# Fitting a nanobody to a DinB family protein

A surface that mixes aromatic rings with polar and charged groups poses a chemical problem: a binder must cover the rings while replacing the hydrogen bonds that the polar groups would otherwise make with water. The target here, a DinB family protein from Paenibacillus, presented such a mixture of tryptophans, histidines and basic side chains.

Target sequence: MSKVLKRFEDFIENVNLINDEILDKSIGAWSVRDVISHLTNWDRYSLDVMVPLMEDGARLPEWVDHDKHNQIAVKKAAEYVNADSLKQDFRDTRLELVKALMNLNPELRFTIGKGKRTYSIDSYTKIFVHHDEHHMKQIQEIM

Starting nanobody: QVQLQESGGGLVQAGGSLRLSCAASGNIGDLLSMGWYRQAPGKEREFVAAISLFGYQTYADSVKGRFTISRDNAKNTVYLQMNSLKPEDTAVYYCASLEDDYWGQGTQVTVSS

Computed backbone of the complex, before any changes:
């Protein structure tokens, strides 16, 4: 397991340690609960859409429309029966995604959309590591 | 390479509004997080707002509730809607691609009292 994939997997514990009592606190237009659902929904997108298409030399599709994708995550955030189910879904989705990424050839390279940047599994994963850390900083400011 | 071009700056009275645009050209599919910074005369450049590839928005405390960042990926454009403008908002505003360190040339915003 690469250092990037380990950081990506280790973020599960950071989410687990979020105090349940702050889940309904606001970070701008979203609650902490919405943010966790948002992270899960982007992990699901990677797992269902992008990872299955990762082959050496592939051109993966354009990123999905983030406004519509995020609206689904906010709706789903309200549907979890409790904090444990919210955190469990994030953990299970992240673990499944990490396992799927680990099963790929680590030397494959691909592009996304119209871009010319060549991605590895690690540089793709790093996008989401930065995304995780950005949101965690915001959550920590209200804890 | 990516080129960033700001527009929409100008002179406005306090309490007024402006909308800044940042058009991206070149290899645009690689722009992950986009943002706005500003620099007033004699001051260091400061963060104003950012929007991630995933649509999450971040704001400096000084502009929260007054400024709104958005992006239109079909037009490869990032916007900064600035409402309730104050004289202290006077600055050159720069568009940036945060992960790739691309910067625009800047657009002047002047807020008169």
């Amino acid at each position: 397991m690469s250092k990037v994939l380990k950081r990506f997997e280790d973020f599960i514990e950071n989410v687990n340690l979020i105090n349940d009592e702050i889940l309904d606190k606001s970070i701008g237009a979203w609650s902490v609960r919405d943010v966790i659902s948002h992270l899960t929904n982007w992990d699901r997108y990677s797992l269902d859409v992008m990872v299955p298409l990762m082959e050496d030399g592939a051109r993966l599709p354009e990123w999905v429309d983030h406004d519509k994708h995020n609206q689904i995550a906010v709706k789903k955030a309200a549907e979890y029966v409790n904090a444990d189910s919210l955190k469990q879904d994030f953990r299970d989705t992240r673990l499944e995604l990490v396992k799927a990424l680990m099963n790929l050839n680590p030397e494959l390279r691909f592009t996304i959309g119209k871009g010319k940047r060549t991605y590895s599994i690690d540089s793709y994963t790093k996008i989401f590591v930065h995304h995780d850390e950005h949101h965690m900083k915001q959550i920590q400011e209200i804890m | 390479q990516v080129q960033l071009q700001e527009s929409g700056g100008g002179l406005v009275q306090a309490g007024g509004s402006l909308r800044l645009s940042c058009a991206a050209s070149g290899n645009i599919g690689d722009l992950l997080s986009m943002g706005w910074y500003r620099q007033a005369p004699g001051k260091e450049r400061e963060f104003v707002a950012a929007i991630s590839l995933f649509g999450y928005q971040t704001y400096a405390d000084s502009v929260k509730g007054r400024f709104t960042i958005s992006r239109d990926n079909a037009k490869n454009t990032v916007y900064l809607q600035m409402n309730s403008l104050k004289p202290e908002d006077t600055a050159v505003y720069y568009c940036a691609s945060l992960e790739d360190d691309y910067w625009g040339q800047g657009t002047q915003v002047t807020v008169s009292s």

All structures and outcomes below were computed rather than measured, and real binding may differ. Each design was made from, and compared with, the best one so far, called the parent. Residues are numbered sequentially along each chain, not by an antibody scheme.

## 1. D30L and Y56F

Consider first D30L in CDR1 and Y56F in CDR2. Together they hurt predicted binding. Both swaps removed polar groups, but neither this design nor the starting nanobody could be placed reliably on the target, so no contacts explained the result. The starting sequence remained the parent.

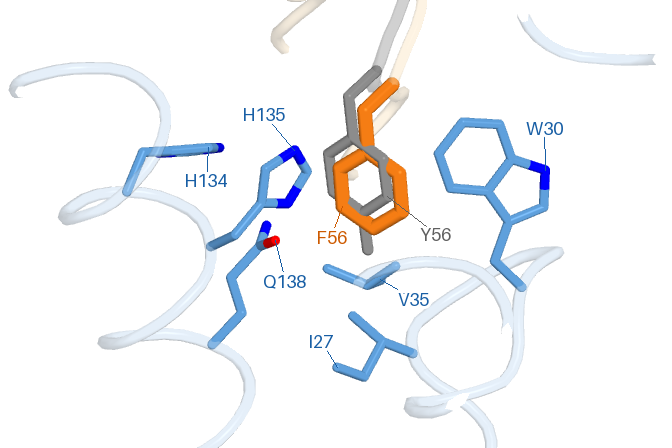
Y56F is shown near target Trp30, His134, His135 and Gln138, with the old side chain gray, the new one orange and target residues blue. Throughout, dashed lines are the polar contacts of just the one model drawn; some don't hold up in repeat predictions, and the text doesn't count them.

## 2. G29A

Here G29A in CDR1 was examined. Modelled binding was enhanced, and the swap was kept. A credible pose emerged, although Ala29 only grazed target Trp63. Alanine allows fewer backbone conformations than glycine, so the benefit may have come from a steadier loop.

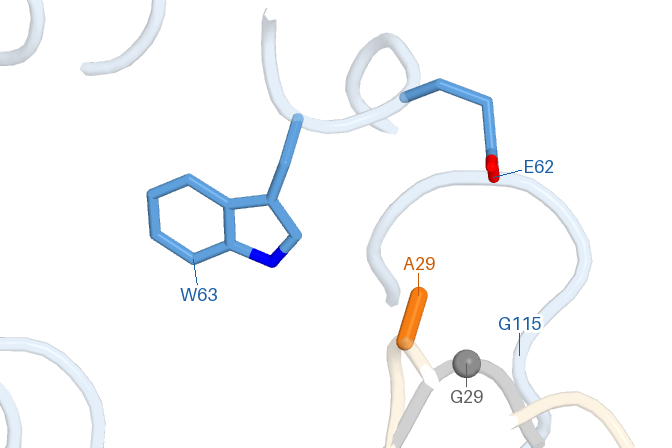
G29A is shown with target Glu62, Trp63 and Gly115.

## 3. D30E

Computed against the parent, D30E was negative for binding and was dropped. Binder Asp30 had rested against target Arg117, whereas the Glu30 design had no dependable pose. Since the charge was unchanged, the extra methylene was perhaps hard to accommodate in this parent.

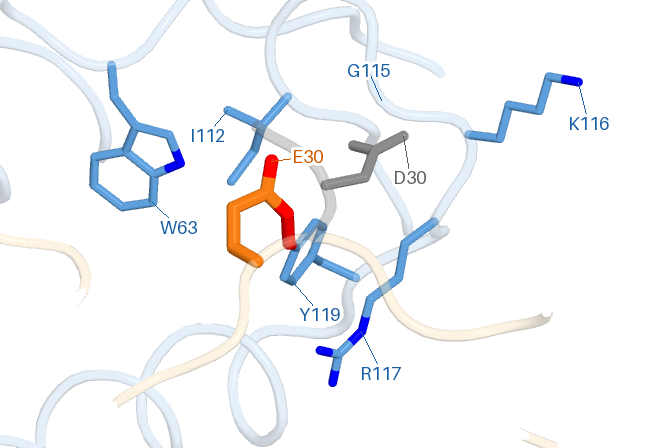
D30E is shown beside target Gly115, Lys116, Arg117 and Tyr119.

## 4. G55S and D100N

According to the prediction, the design with G55S and D100N bound worse than the parent. In CDR2, Gly55 had lightly touched target His66 and Asn70; in CDR3, Asp100 had formed a salt bridge with target Arg117. Afterwards the pose was uncertain. Either crowding by serine or loss of the negative charge could have been responsible, and neither swap was kept.

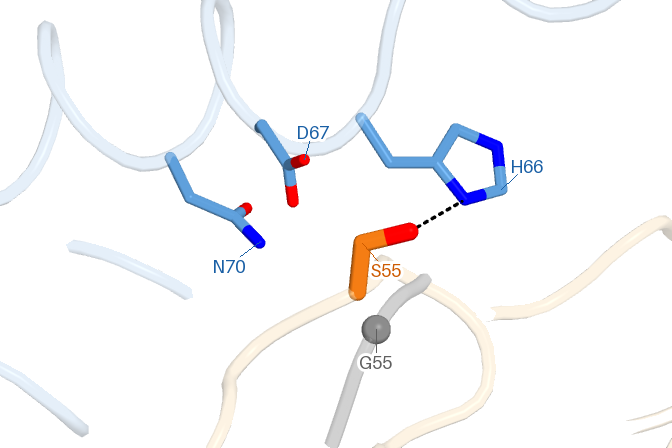
G55S is shown with target His66, Asp67 and Asn70.

## 5. T58G

The T58G design was assessed against the parent, and its predicted binding was judged worse. Thr58 in CDR2 had only brushed target His134, yet without it the nanobody had no clear placement. So faint a contact explained little, though glycine may have loosened the backbone. Threonine stayed.

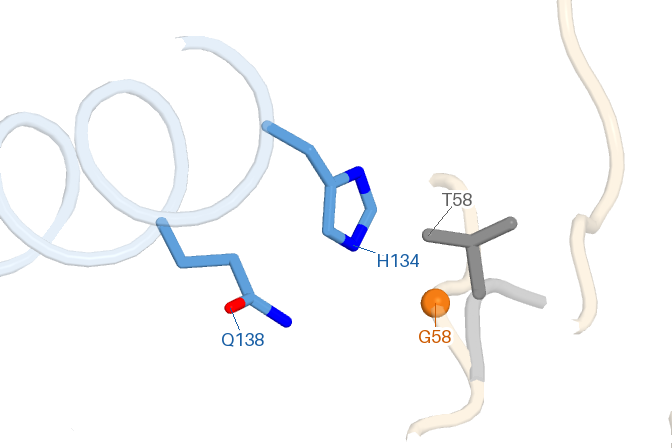
T58G is shown with target His134 and Gln138.

## 6. Y56G

Consider next Y56G. It helped predicted binding and was carried forward. The CDR2 tyrosine had lain against target His131, His134 and His135, while glycine merely skimmed the last two. Elsewhere, binder Asn27 came to rest on target Gly115, and the backbone of binder Gln57 gained a hydrogen bond to target Gln138. Removing the ring probably let the nanobody settle differently: a side chain can touch the target extensively and still hinder the overall fit.

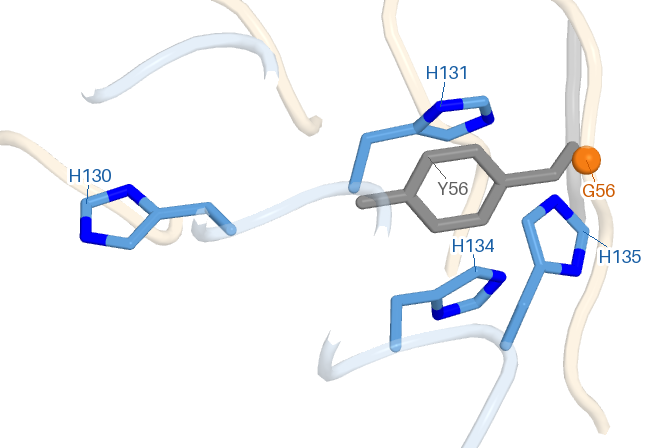
Y56G is shown among target His130, His131, His134 and His135.

## 7. N27Q and D30E

Here N27Q and D30E were examined together. Expected binding was diminished, and the parent stood. Binder Asn27 had touched target Gly115, but Gln27 found no lasting partner. Binder Asp30 had packed against target Gly115 and Arg117, with hydrogen bonds to the Lys116 and Arg117 backbone, to Tyr119, and from its own backbone to Arg117. Glu30 retained only the Gly115 contact. Lengthening both side chains apparently spoiled the match between CDR1 and this target loop.

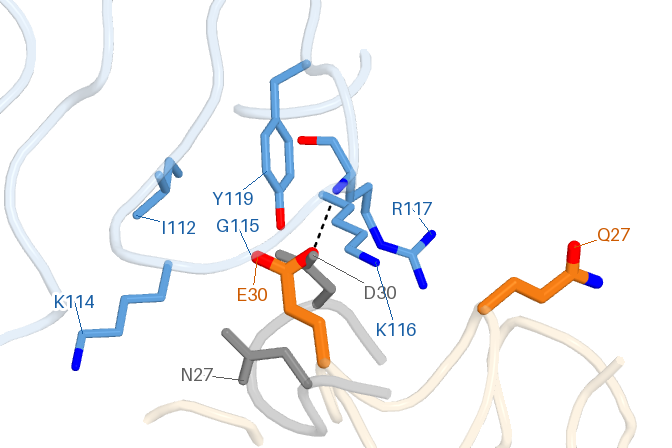
N27Q and D30E are shown with target Gly115, Lys116, Arg117 and Tyr119.

## 8. D30E and S33Y

Computed against the parent, D30E with S33Y was strongly positive for binding, and both swaps were adopted. In CDR1, Ser33 had made no consistent contact, whereas Tyr33 lay against target His134. Binder Leu32 also gained packing with target His130. Glu30 kept the aspartate's packing and its hydrogen bonds to the target backbone, but lost the bond to Tyr119 and that from its own backbone to Arg117. The bonds from binder Gln57 to target Gln138 and from binder Thr58 to target His134 also disappeared.

An aromatic ring suits the flat surface of histidine, and the new packing plausibly outweighed the lost hydrogen bonds. S33Y was never tried alone, however, so the credit belonged to the pair.

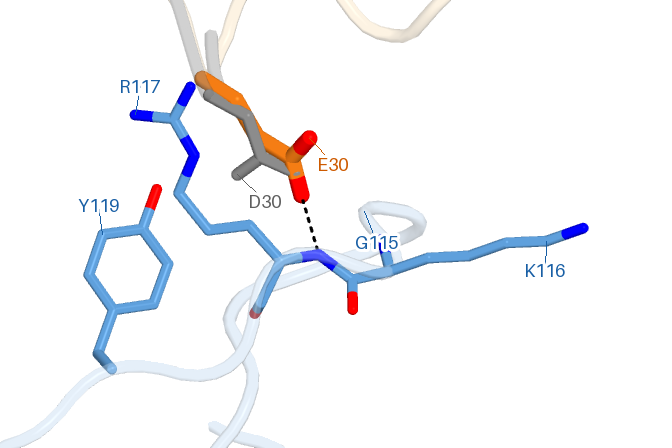
D30E is shown against target Gly115, Lys116, Arg117 and Tyr119.

## 9. T58L

According to the prediction, the T58L design bound far worse than the parent, and it was discarded. Binder Thr58 had hydrogen-bonded to target Gln138, while leucine could only lean on it. A new bond from binder Glu99 to target His134 did not compensate. The glutamine amide seemed better served by a hydroxyl than by a hydrocarbon.

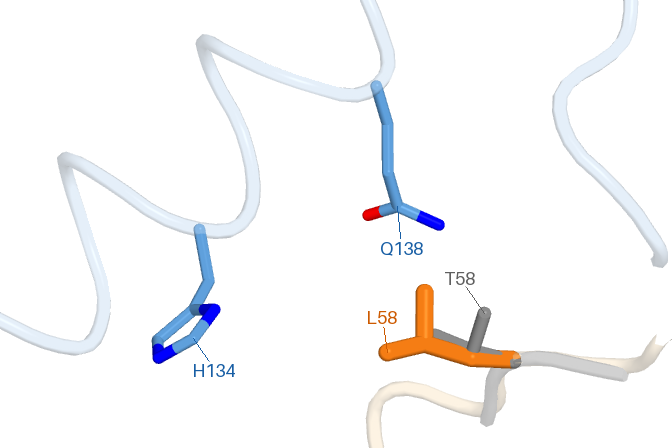
T58L is shown with target His134 and Gln138.

## 10. N27Q and E99D

The design with N27Q and E99D was weighed against the parent, and its modelled binding was judged far worse. Binder residue 27 again lost touch with target Gly115. In CDR3, Asp99 preserved the glutamate's packing and hydrogen bond with target His130, but binder Leu32 lost that histidine. Binder Glu30 traded its bond to the target Lys116 backbone for one to Tyr119, and binder Thr58 regained its bond to target His134. The altered lengths may have shifted the whole interface. Neither swap could be blamed alone, and both were dropped.

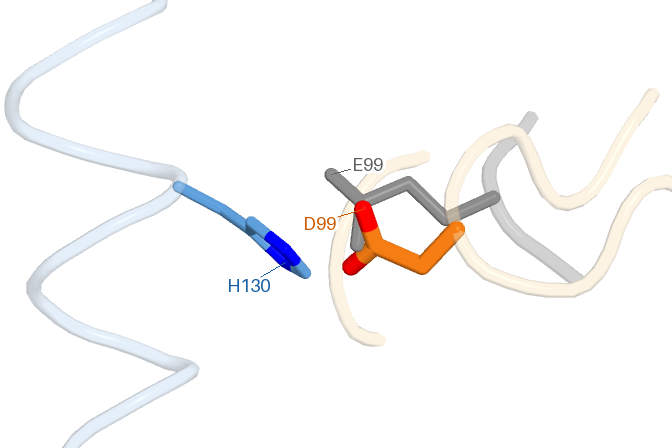
E99D is shown with target His130.

## 11. L31F and L98I

Now take L31F in CDR1 and L98I in CDR3. The pair helped computed binding and entered the parent. Neither position contacted the target consistently before or after, although binder Thr58 gained a hydrogen bond to target His134. Direct contacts therefore offered little explanation; an indirect effect on loop shape was possible.

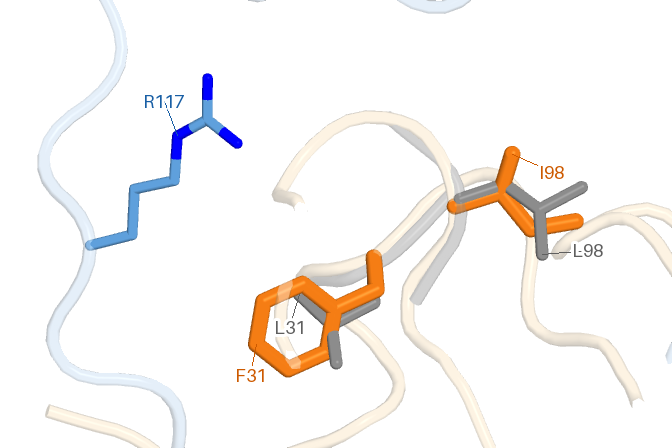
L31F and L98I are shown with target Arg117.

## 12. E30W

Here E30W was examined. Predicted binding was greatly diminished, so glutamate stayed. Binder Glu30 had nestled against target Gly115 and Arg117 and hydrogen-bonded to that loop's backbone. With tryptophan, no trustworthy pose remained. A bulky, neutral indole presumably could not replace a carboxylate that accepted hydrogen bonds in a basic loop.

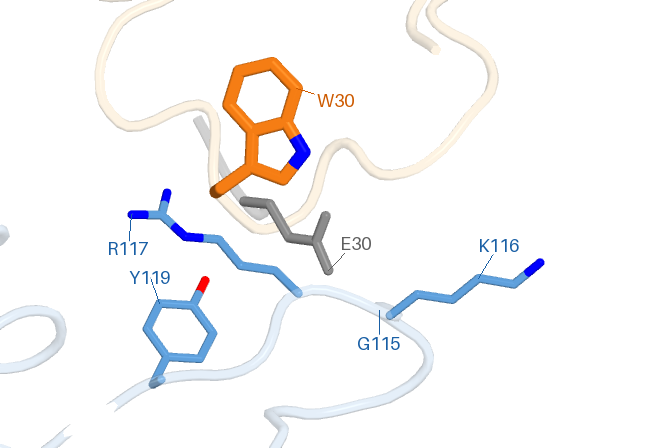
E30W, laid onto the parent's pose, is shown with target Gly115, Lys116, Arg117 and Tyr119.

## 13. G55N

Computed against the parent, G55N was strongly negative for binding and was rejected. Binder Gly55 had just reached target Trp30, His66 and Asn70, and asparagine left the pose unresolved. Consistent with the earlier design containing G55S, this suggested either too little room for a side chain or a turn that needed glycine's backbone angles.

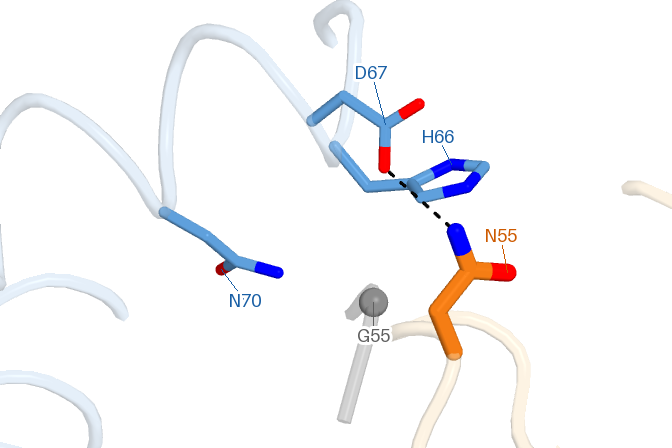
G55N is shown with target His66, Asp67 and Asn70.

## 14. S52T and F54L

According to the prediction, the design with S52T and F54L in CDR2 bound far worse than the parent, which was retained. Ser52 had scarcely met target His131; threonine hydrogen-bonded to it and packed against it and His134. Binder Phe54 had sat among target Trp42, Trp63, Ile127, Phe128 and His131. Leucine kept the backbone bond to target Asn70 and added one to Trp42, but no longer reached Trp63 or Ile127. Binder Asn27 also left target Gly115. The added hydrogen bonds apparently could not repay the lost packing.

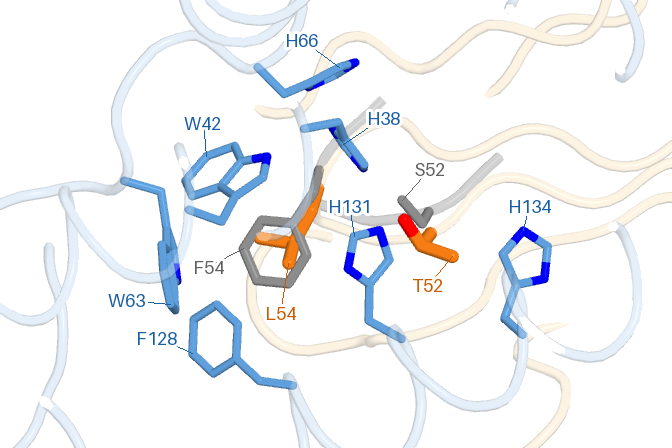
S52T and F54L are shown with target Trp42, Trp63, Phe128, His131 and His134.

## 15. S52D and F54L

The design with S52D and F54L was compared with the parent, and its predicted binding was judged far worse. Binder Asp52 replaced serine's faint touch on target His131 with packing and a hydrogen bond, while Leu54 again missed target Trp63 and Ile127. Binder Gln57 regained its backbone bond to target Gln138, but binder Asn27 and Leu32 lost target Gly115 and His131 respectively, and binder Glu99 lost its bond to target His130. F54L, shared with the preceding design, was the likeliest cause, though it was never isolated. Neither swap was kept.

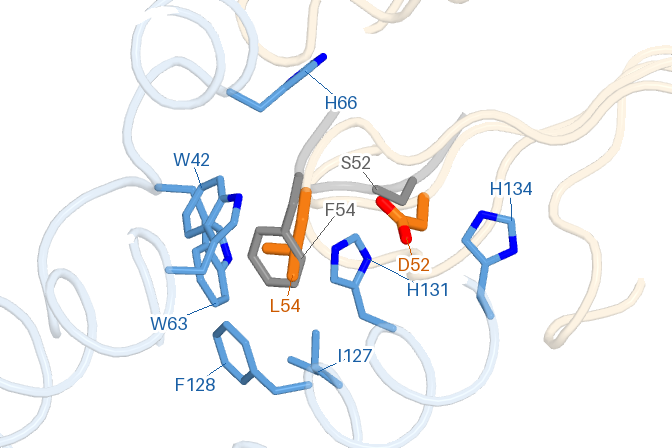
S52D and F54L are shown with target Trp42, Trp63, Ile127, Phe128 and His131.

## What the predictions favored

Design 11 was the best overall. It carried G29A, D30E, L31F, S33Y, Y56G and L98I, had a confidently modelled interface, and was predicted to bind far better than the starting nanobody.

Final sequence: QVQLQESGGGLVQAGGSLRLSCAASGNIAEFLYMGWYRQAPGKEREFVAAISLFGGQTYADSVKGRFTISRDNAKNTVYLQMNSLKPEDTAVYYCASIEDDYWGQGTQVTVSS

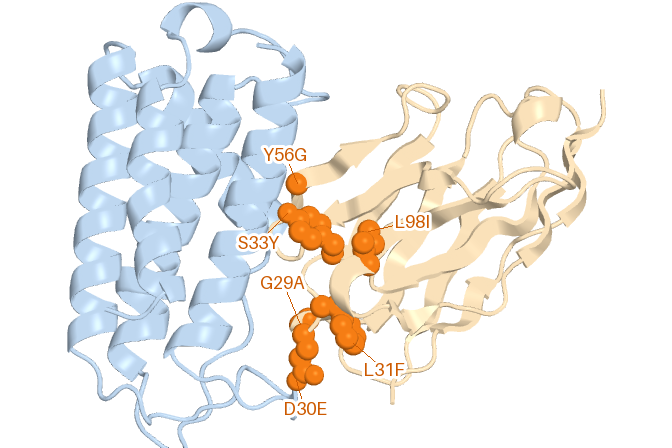
The final complex is shown with the target pale blue, the binder pale orange and the side chains that differ from the start as orange spheres.

The predictions favored a distinct chemistry for each part of the site. The target's aromatic patch took a large ring at binder position 54, with Leu53 alongside on target Trp63 and framework Arg71 on target His66. The target histidines at 130, 131 and 134 were covered by the binder's aliphatic Leu32 and aromatic Tyr33. Polar groups completed that face: the binder's Glu99 carboxylate bonded to target His130, and its hydroxyl-bearing Thr58 to target His134 and Gln138. The target's basic loop was matched by a short amide at binder position 27 and an acid at 30, where glutamate was favored only when it arrived with Tyr33.

The predictions also favored glycine at binder positions 55 and 56, and alanine over glycine at 29. They argued against hydrophobic replacements at 30 or 58, removal of the side chain at 58, and combinations that lengthened residue 27 or removed the ring at 54.